# Designing an antibody Fv against a bacterial ferredoxin

The target is the ferredoxin subunit of a bacterial non-heme iron oxygenase: MATEIASTQDLAIGEMMGVEKDGTSLLVANVDGSFYAINNICTHMRCKLSEGVLTGDTVQCPCHGSIFNVKTGAVEKGPANSPVSSYPIEIEGDRIMAEL

The starting design is an antibody Fv: VH: QVQLKESGPGLVAPSQSLSITCTVSGFSLADSSVHWVRQPPGKGLEWLGIIFALGLEAYDSALMSRLSISKDNSKSQVFLKMNSLQSTDTAMYYCASVYFDNPTEVRYWGQGTLVTVSA VL: DVLMTQTPLSLPVSLGDQASISCRSSQILEEEDVDTNLEWYLQKPGQSPKLLIYKVSNRYSGVPDRFSGSGSGTDFTLKISGVEAEDLGVYYCFQEDYSQSTFGGGTQLEIK

Folding the sequences together gives this model.
Amino acid sequence: MATEIASTQDLAIGEMMGVEKDGTSLLVANVDGSFYAINNICTHMRCKLSEGVLTGDTVQCPCHGSIFNVKTGAVEKGPANSPVSSYPIEIEGDRIMAEL
Amino acid sequence: QVQLKESGPGLVAPSQSLSITCTVSGFSLADSSVHWVRQPPGKGLEWLGIIFALGLEAYDSALMSRLSISKDNSKSQVFLKMNSLQSTDTAMYYCASVYFDNPTEVRYWGQGTLVTVSA
Amino acid sequence: DVLMTQTPLSLPVSLGDQASISCRSSQILEEEDVDTNLEWYLQKPGQSPKLLIYKVSNRYSGVPDRFSGSGSGTDFTLKISGVEAEDLGVYYCFQEDYSQSTFGGGTQLEIK
């Protein structure tokens, strides 16, 4: 069942934010006008990715510098070895909806 | 060559503050994390806290009200401050780094510096 | 905070014996899609600790293959096959996490 995780009004192009929803920590990012959601928890050591740096379509973890793709959750640079979950989203008006 | 070296005051009076500097060489603090660990004489290792690459910090919950960790990336230095010292804070104090040298996480420890809290 | 309970506190051995050291966490350390950052260290007298095992079972560079780590959930084990004199010292488990890290209480490996 889809739930609202954020508003498009809260995220300009190139911005990201961390969201806690229904026991899940999410990173939501606006990449070139398209929105993406991934699990916010770095697979290396559970650091919150939303406290790092978003550059284009990648986020750098603040703790040890692992890099993840925000569109797919894939690891692009270690020390992390496993991807984070990605969540398909739908836009309803200015609401960003995802199934968690 | 990677090296970490702790420099501390040696002897400190009770109720005073402790300041220890960890000087690193051979890697960038901007890309690494540094733990602080202590060991009271004849006892086990105790984790004190960490400073991460982008400057986030975490501390042992029992000690966090007395601890502060900071760094200066340009000087390659990490700092530990501990307030309100008691004799039970007498210990060897270590800094230890974790950094990623693809594909390996690399760990180095300093040699430690002894701090004695005594009147 | 996660607590780490290490047993035994003292482990007397003869050279050539197998040694087994246990570490139990107060919380499950495994999480889906997150590394299990459980490490083992050896500290010899007058020295800084040296990493032996990381992520439960991986030997660190230069560590002899007589050392092996295993475990899951809350129960973790370091085994040493054929103990040598250079292996004597105090062993620590260490759990590393973003919010809090913890050493076990230590196990002294000594000649009986």
């Amino acid at each position: 069942m889809a739930t609202e995780i954020a508003s498009t009004q809260d995220l300009a192009i190139g911005e990201m934010m961390g969201v806690e929803k229904d026991g899940t920590s999410l990173l939501v990012a606006n990449v070139d006008g398209s929105f993406y959601a991934i699990n916010n928890i770095c697979t290396h050591m559970r650091c919150k990715l939303s406290e790092g740096v978003l550059t284009g379509d990648t986020v750098q973890c603040p703790c040890h510098g692992s890099i993840f793709n925000v569109k797919t959750g894939a690891v692009e640079k270690g020390p992390a070895n496993s991807p984070v979950s990605s969540y398909p989203i739908e836009i309803e008006g200015d609401r960003i909806m995802a199934e968690l | 060559q990677v090296q970490l070296k702790e420099s501390g005051p040696g002897l400190v009076a009770p109720s005073q503050s402790l300041s220890i500097t960890c000087t690193v060489s051979g890697f960038s603090l901007a890309d690494s994390s540094v733990h602080w660990v202590r060991q009271p004489p004849g006892k086990g290792l105790e984790w004190l806290g960490i400073i991460f690459a982008l400057g986030l910090e975490a501390y042992d919950s029992a000690l966090m009200s007395r601890l502060s960790i900071s760094k200066d990336n340009s000087k390659s230095q990490v700092f530990l401050k501990m307030n309100s010292l008691q004799s039970t804070d007498t210990a060897m104090y270590y800094c230890a780094s974790v950094y990623f040298d693809n594909p390996t996480e690399v760990r180095y420890w300093g040699q430690g510096t002894l701090v004695t809290v005594s009147a | 905070d996660v607590l780490m309970t290490q047993t035994p506190l003292s482990l007397p051995v003869s050279l050539g014996d197998q040694a087994s050291i246990s570490c139990r966490s107060s919380q499950i350390l495994e999480e889906e899609d997150v590394d299990t950052n459980l490490e083992w260290y050896l500290q010899k007298p007058g020295q800084s600790p040296k990493l032996l095992i990381y992520k439960v079972s991986n030997r660190y560079s230069g560590v002899p293959d007589r050392f092996s780590g295993s475990g899951s959930g809350t129960d973790f084990t370091l085994k040493i096959s054929g103990v040598e004199a250079e292996d004597l010292g105090v062993y620590y488990c260490f759990q590393e996490d973003y919010s809090q890290s913890t050493f076990g209480g230590g196990t002294q490996l000594e000649i009986k």

Binder residues carry the label VH or VL, and all other residues belong to the target. Numbering is sequential along each chain, not by an antibody scheme.

The site consists mainly of loops. At the start, VH faces Pro62, Cys63, His64 and the nearby Pro79, while VL faces the stretch from Thr43 to Cys47, which includes the positively charged Arg46. Each trial alters the template, meaning the best design so far, and is compared with it.

All structures and outcomes here are computed rather than measured, so real binding may differ.

## Trial 1: VH F100L

In the prediction, VH F100L appears detrimental to binding. VH Phe100, in CDR-H3, rests against Gly78 and Pro79, and leucine reaches both as well, so the contacts alone do not explain the loss. A flat aromatic ring may cover glycine and proline better than a branched chain does. The template keeps phenylalanine.

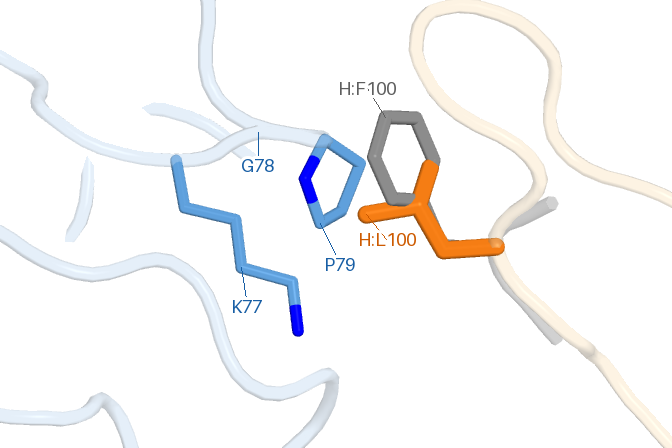
VH F100L beside target Gly78 and Pro79, with the old side chain in gray, the new one in orange and target residues in blue. Here and below, any dashes link polar atoms that lie close in one sampled model; the description keeps to bonds found in a majority of the models.

## Trial 2: VL D35N

What happens to predicted binding with VL D35N is that it falls sharply. VL Asp35, in CDR-L1, lies against His44 and makes a backbone-to-backbone hydrogen bond with Thr43. Asparagine only grazes Thr43 and Arg46. The Fv shifts, and VH Ser33 loses its hydrogen bond to His64.

Asparagine has the same backbone and nearly the same shape, so the aspartate's carboxylate may be what holds this loop in place. The substitution is dropped.

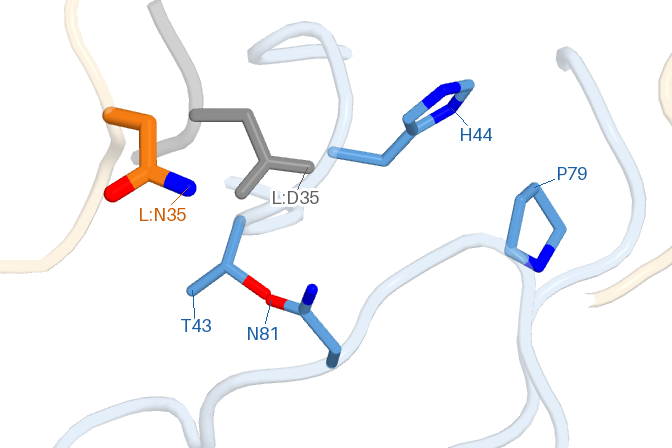
VL D35N near target Thr43 and His44.

## Trial 3: VH S33D, VH A53D and VL D35G

Due to VH S33D, VH A53D and VL D35G together, the modelled interaction is severely undermined. VH Asp33, in CDR-H1, still hydrogen-bonds to His64. VH Asp53, in CDR-H2, touches His64 but loses alanine's backbone hydrogen bond with Cys63. VL Gly35 makes no lasting contact, and the pose moves.

Losing VL Asp35 again is a plausible cause, but two new negative charges around His64 could also contribute. None of the three is kept.

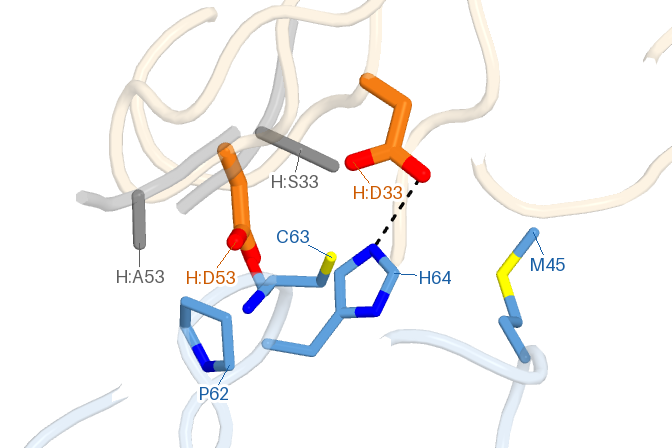
VH S33D and VH A53D beside target Pro62, Cys63 and His64.

## Trial 4: VH S33T

Computed for VH S33T: essentially unaltered binding to the target. Serine's hydrogen bond to His64 gives way to a packing contact from threonine, while VH Val98 loses touch with that histidine. The gain and losses may roughly cancel. Serine stays.

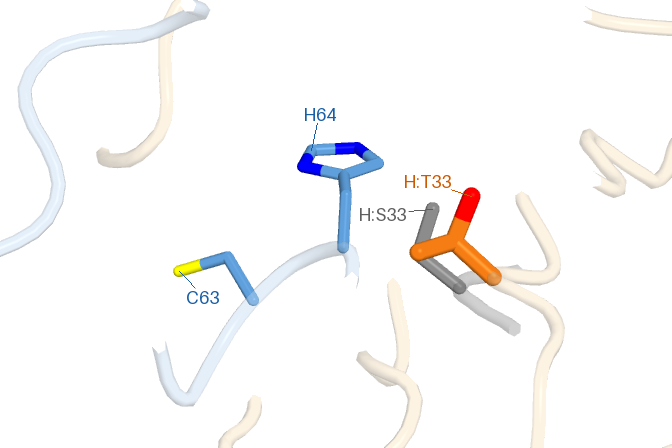
VH S33T next to target Cys63 and His64.

## Trial 5: VH A53G, VH L54F and VL D97N

The combination of VH A53G, VH L54F and VL D97N appears highly detrimental to predicted binding. VH Ala53 and VH Leu54 hold CDR-H2 against Cys63 and Pro62 through backbone hydrogen bonds, and these disappear. VH Phe54 adds Val53 to leucine's contacts with Gly52 and Pro62, but VH Gly53 only brushes the target. In CDR-L3, neutral VL Asn97 cannot keep the aspartate's salt bridge with Arg46.

With losses on both chains, no single substitution can be blamed. The template is unchanged.

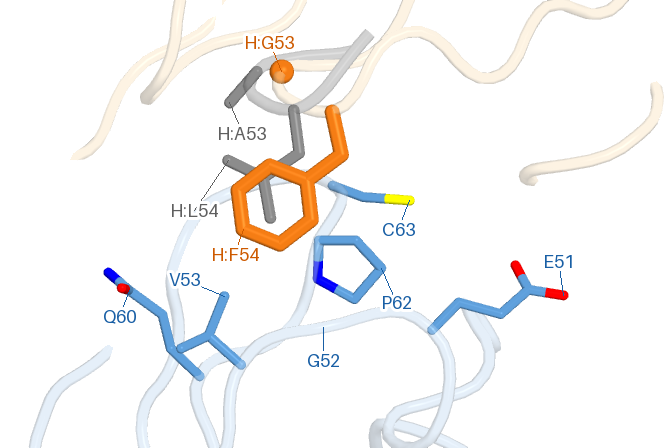
VH L54F and VH A53G near target Gly52, Val53, Pro62 and Cys63.

## Trial 6: VL V34Y, VL N37D and VL Y98N

With VL V34Y, VL N37D and VL Y98N, expected binding goes down. VL Tyr34 extends valine's contact with Arg46 to Ile41 and Thr43. VL Asn98 stays against Arg46 and Cys47 and adds a hydrogen bond to the Arg46 backbone. However, VL Asp37 loses asparagine's hydrogen bond to the His44 backbone, and the Fv repositions.

Aspartate lacks the amide's hydrogen-bond donor, which may matter here, although the three effects cannot be separated. All are discarded.

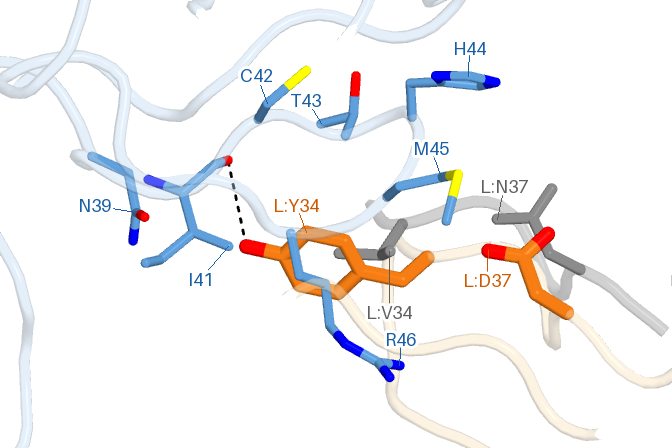
VL V34Y and VL N37D along target Ile41, Thr43, His44 and Arg46.

## Trial 7: VL V34I

Due to VL V34I, the predicted interaction is reinforced. Valine at this CDR-L1 position touches only Arg46, whereas isoleucine also reaches Thr43. VH Ser33 gains a packing contact with His64 too.

The extra carbon probably fills space between the threonine and the nonpolar stem of the arginine while preserving valine's branching. VL Ile34 enters the template.

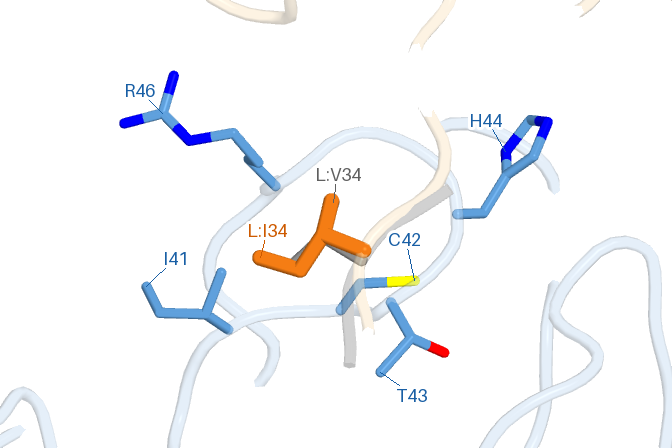
VL V34I beside target Thr43 and Arg46.

## Trial 8: VH F52L

Computed for VH F52L: much weaker binding to the target. VH Phe52 spans Cys63 and His64, but leucine reaches only Cys63. VH Leu54 also loses its backbone hydrogen bond with Pro62, and new contacts from VH Phe100 and VL Tyr98 do not make up the difference.

The ring likely both covers the histidine and braces CDR-H2. Phenylalanine is retained.

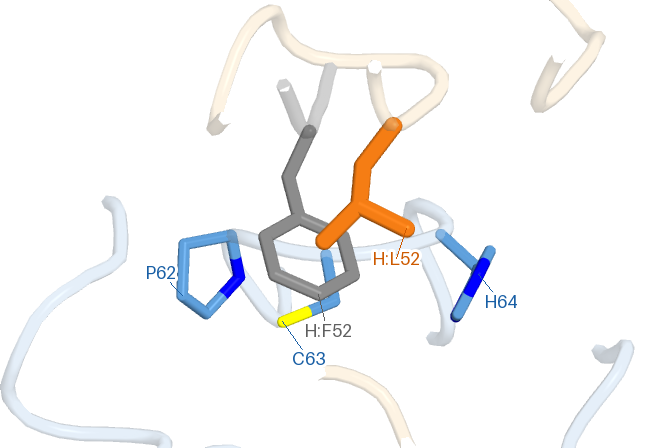
VH F52L facing target Cys63 and His64.

## Trial 9: VH F100P

As modelled, VH F100P appears detrimental to binding. Proline keeps the contact with Pro79 but gives up Gly78, and VH Glu105 comes away from Pro79. Proline also constrains the backbone, but the similar result with leucine suggests that the missing aromatic ring matters. The template stands.

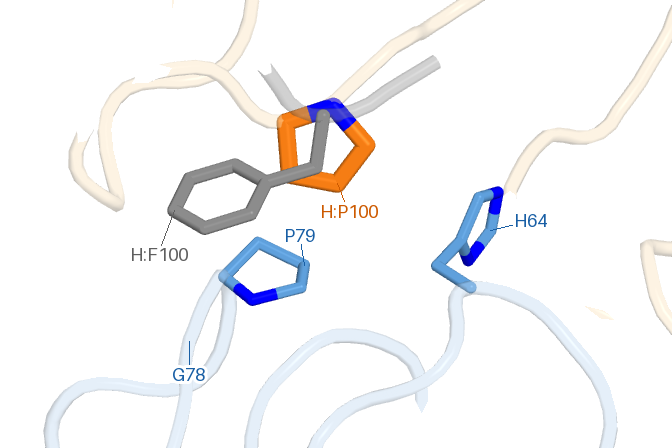
VH F100P near target Gly78 and Pro79.

## Trial 10: VL E31F

What VL E31F does to predicted binding is lower it. VL Glu31, in CDR-L1, forms a salt bridge with Arg46. Phenylalanine merely lies against the arginine, and VL Asp35 loses contact with His44. Aromatic rings can pair well with arginine, but an opposite charge seems to serve better here. Glutamate remains.

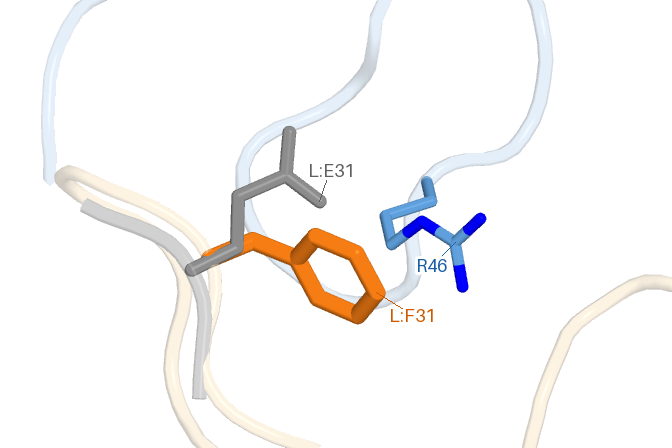
VL E31F next to target Arg46.

## Trial 11: VH F52L, VH L54Y and VL E31L

Due to VH F52L, VH L54Y and VL E31L, the computed interaction is greatly undermined. The complex has no reliable predicted arrangement, so new contacts cannot be described.

The set removes the ring over His64, enlarges the residue beside Pro62 and eliminates the acid paired with Arg46. VH F52L was already costly alone, but the shares of the other two are unknown. Nothing is carried forward.

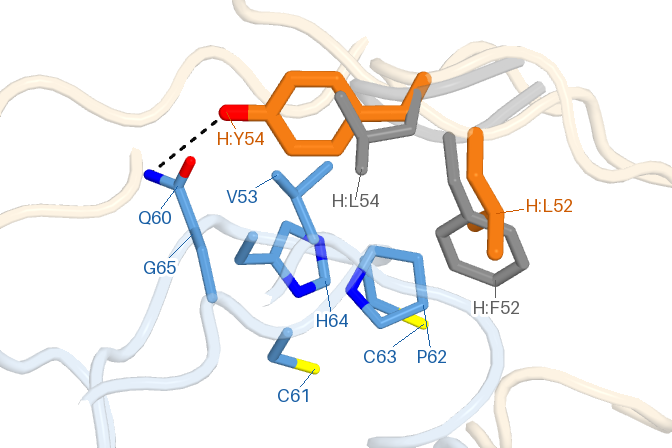
VH L54Y and VH F52L with target Pro62, Cys63 and His64.

## Trial 12: VH P103G, VL N37Q and VL E96A

Computed for VH P103G, VL N37Q and VL E96A: tighter binding to the target. VL Gln37 preserves asparagine's hydrogen bond to the His44 backbone and adds one to its side chain. VL Ala96 has only a faint contact with Met45, where glutamate rested.

VH position 103 has no stable target contact with either residue, yet CDR-H3 contacts change: VH Glu105 leaves His44, and VH Phe100 trades Gly78 for His44 and His64. Glutamine's longer reach or glycine's flexibility could help, but neither is tested alone. All three substitutions join the template.

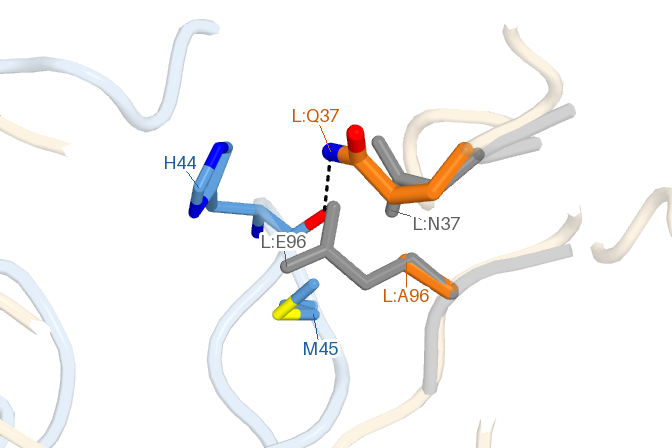
VL N37Q and VL E96A beside target His44 and Met45.

## Trial 13: VL D33E

VL D33E appears inconsequential for predicted binding. Both acids sit at the rim of the interface and only skim Thr43 and Ser82, so the longer side chain seems to find no new partner. The template keeps aspartate.

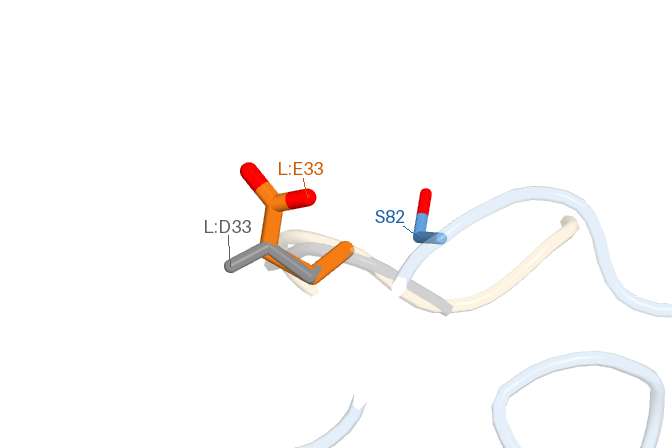
VL D33E near target Ser82.

## Trial 14: VH A53M

With VH A53M, modelled binding goes up. Methionine retains alanine's backbone hydrogen bond with Cys63 and lays its side chain across Gln60, His64 and Gly65. VL Ala96 also settles against Met45, while VH Ser33 loses its packing contact with His64.

A long, flexible, nonpolar chain probably covers surface that alanine leaves open without displacing the backbone. VH Met53 is adopted.

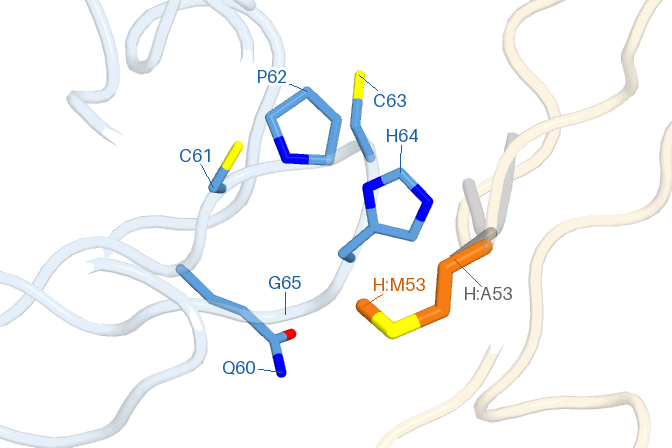
VH A53M against target Gln60, Cys63, His64 and Gly65.

## Trial 15: VL I34Q

Due to VL I34Q, the predicted interaction is undermined. Glutamine touches Thr43 and Arg46 just as isoleucine does, so the contacts offer no direct explanation. Its polar amide may be a poorer match for their nonpolar parts. Isoleucine is kept.

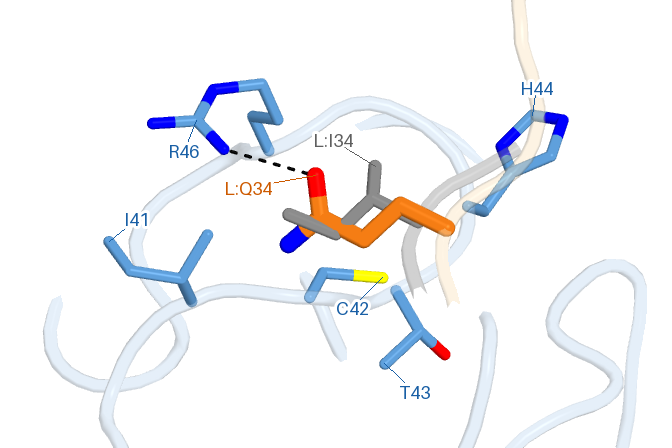
VL I34Q beside target Thr43 and Arg46.

## The final design

The best design overall carries VH A53M, VH P103G, VL V34I, VL N37Q and VL E96A: VH: QVQLKESGPGLVAPSQSLSITCTVSGFSLADSSVHWVRQPPGKGLEWLGIIFMLGLEAYDSALMSRLSISKDNSKSQVFLKMNSLQSTDTAMYYCASVYFDNGTEVRYWGQGTLVTVSA VL: DVLMTQTPLSLPVSLGDQASISCRSSQILEEEDIDTQLEWYLQKPGQSPKLLIYKVSNRYSGVPDRFSGSGSGTDFTLKISGVEAEDLGVYYCFQADYSQSTFGGGTQLEIK

It is predicted to bind far better than the starting Fv, and its interface is modelled with confidence.

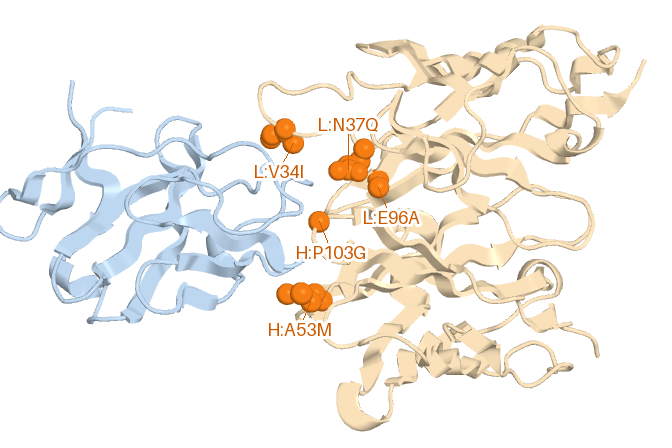
The whole final complex, with the target in pale blue, the binder in pale orange and side chains that differ from the start as orange spheres.

## What this target wants from a binder

Around Pro62, Cys63 and His64, the predictions favor phenylalanine at VH 52 and a long nonpolar side chain, methionine, at VH 53, with the backbone hydrogen bonds of VH 53 and VH Leu54 intact. Serine and threonine do about equally well at VH 33. VH 100 prefers phenylalanine, which ends up against His44, His64 and Pro79.

Along Thr43 to Arg46, they favor aspartate at VL 35, hydrophobic isoleucine at VL 34 and glutamate at VL 31 to pair with Arg46. The best design also keeps the VL Asp97 salt bridge and has an amide at VL 37 bonded to His44, though the evidence for those comes only from combined substitutions.

The predictions argue against removing the rings at VH 52 and VH 100, neutralizing VL 31 or VL 35, and placing polar glutamine at VL 34.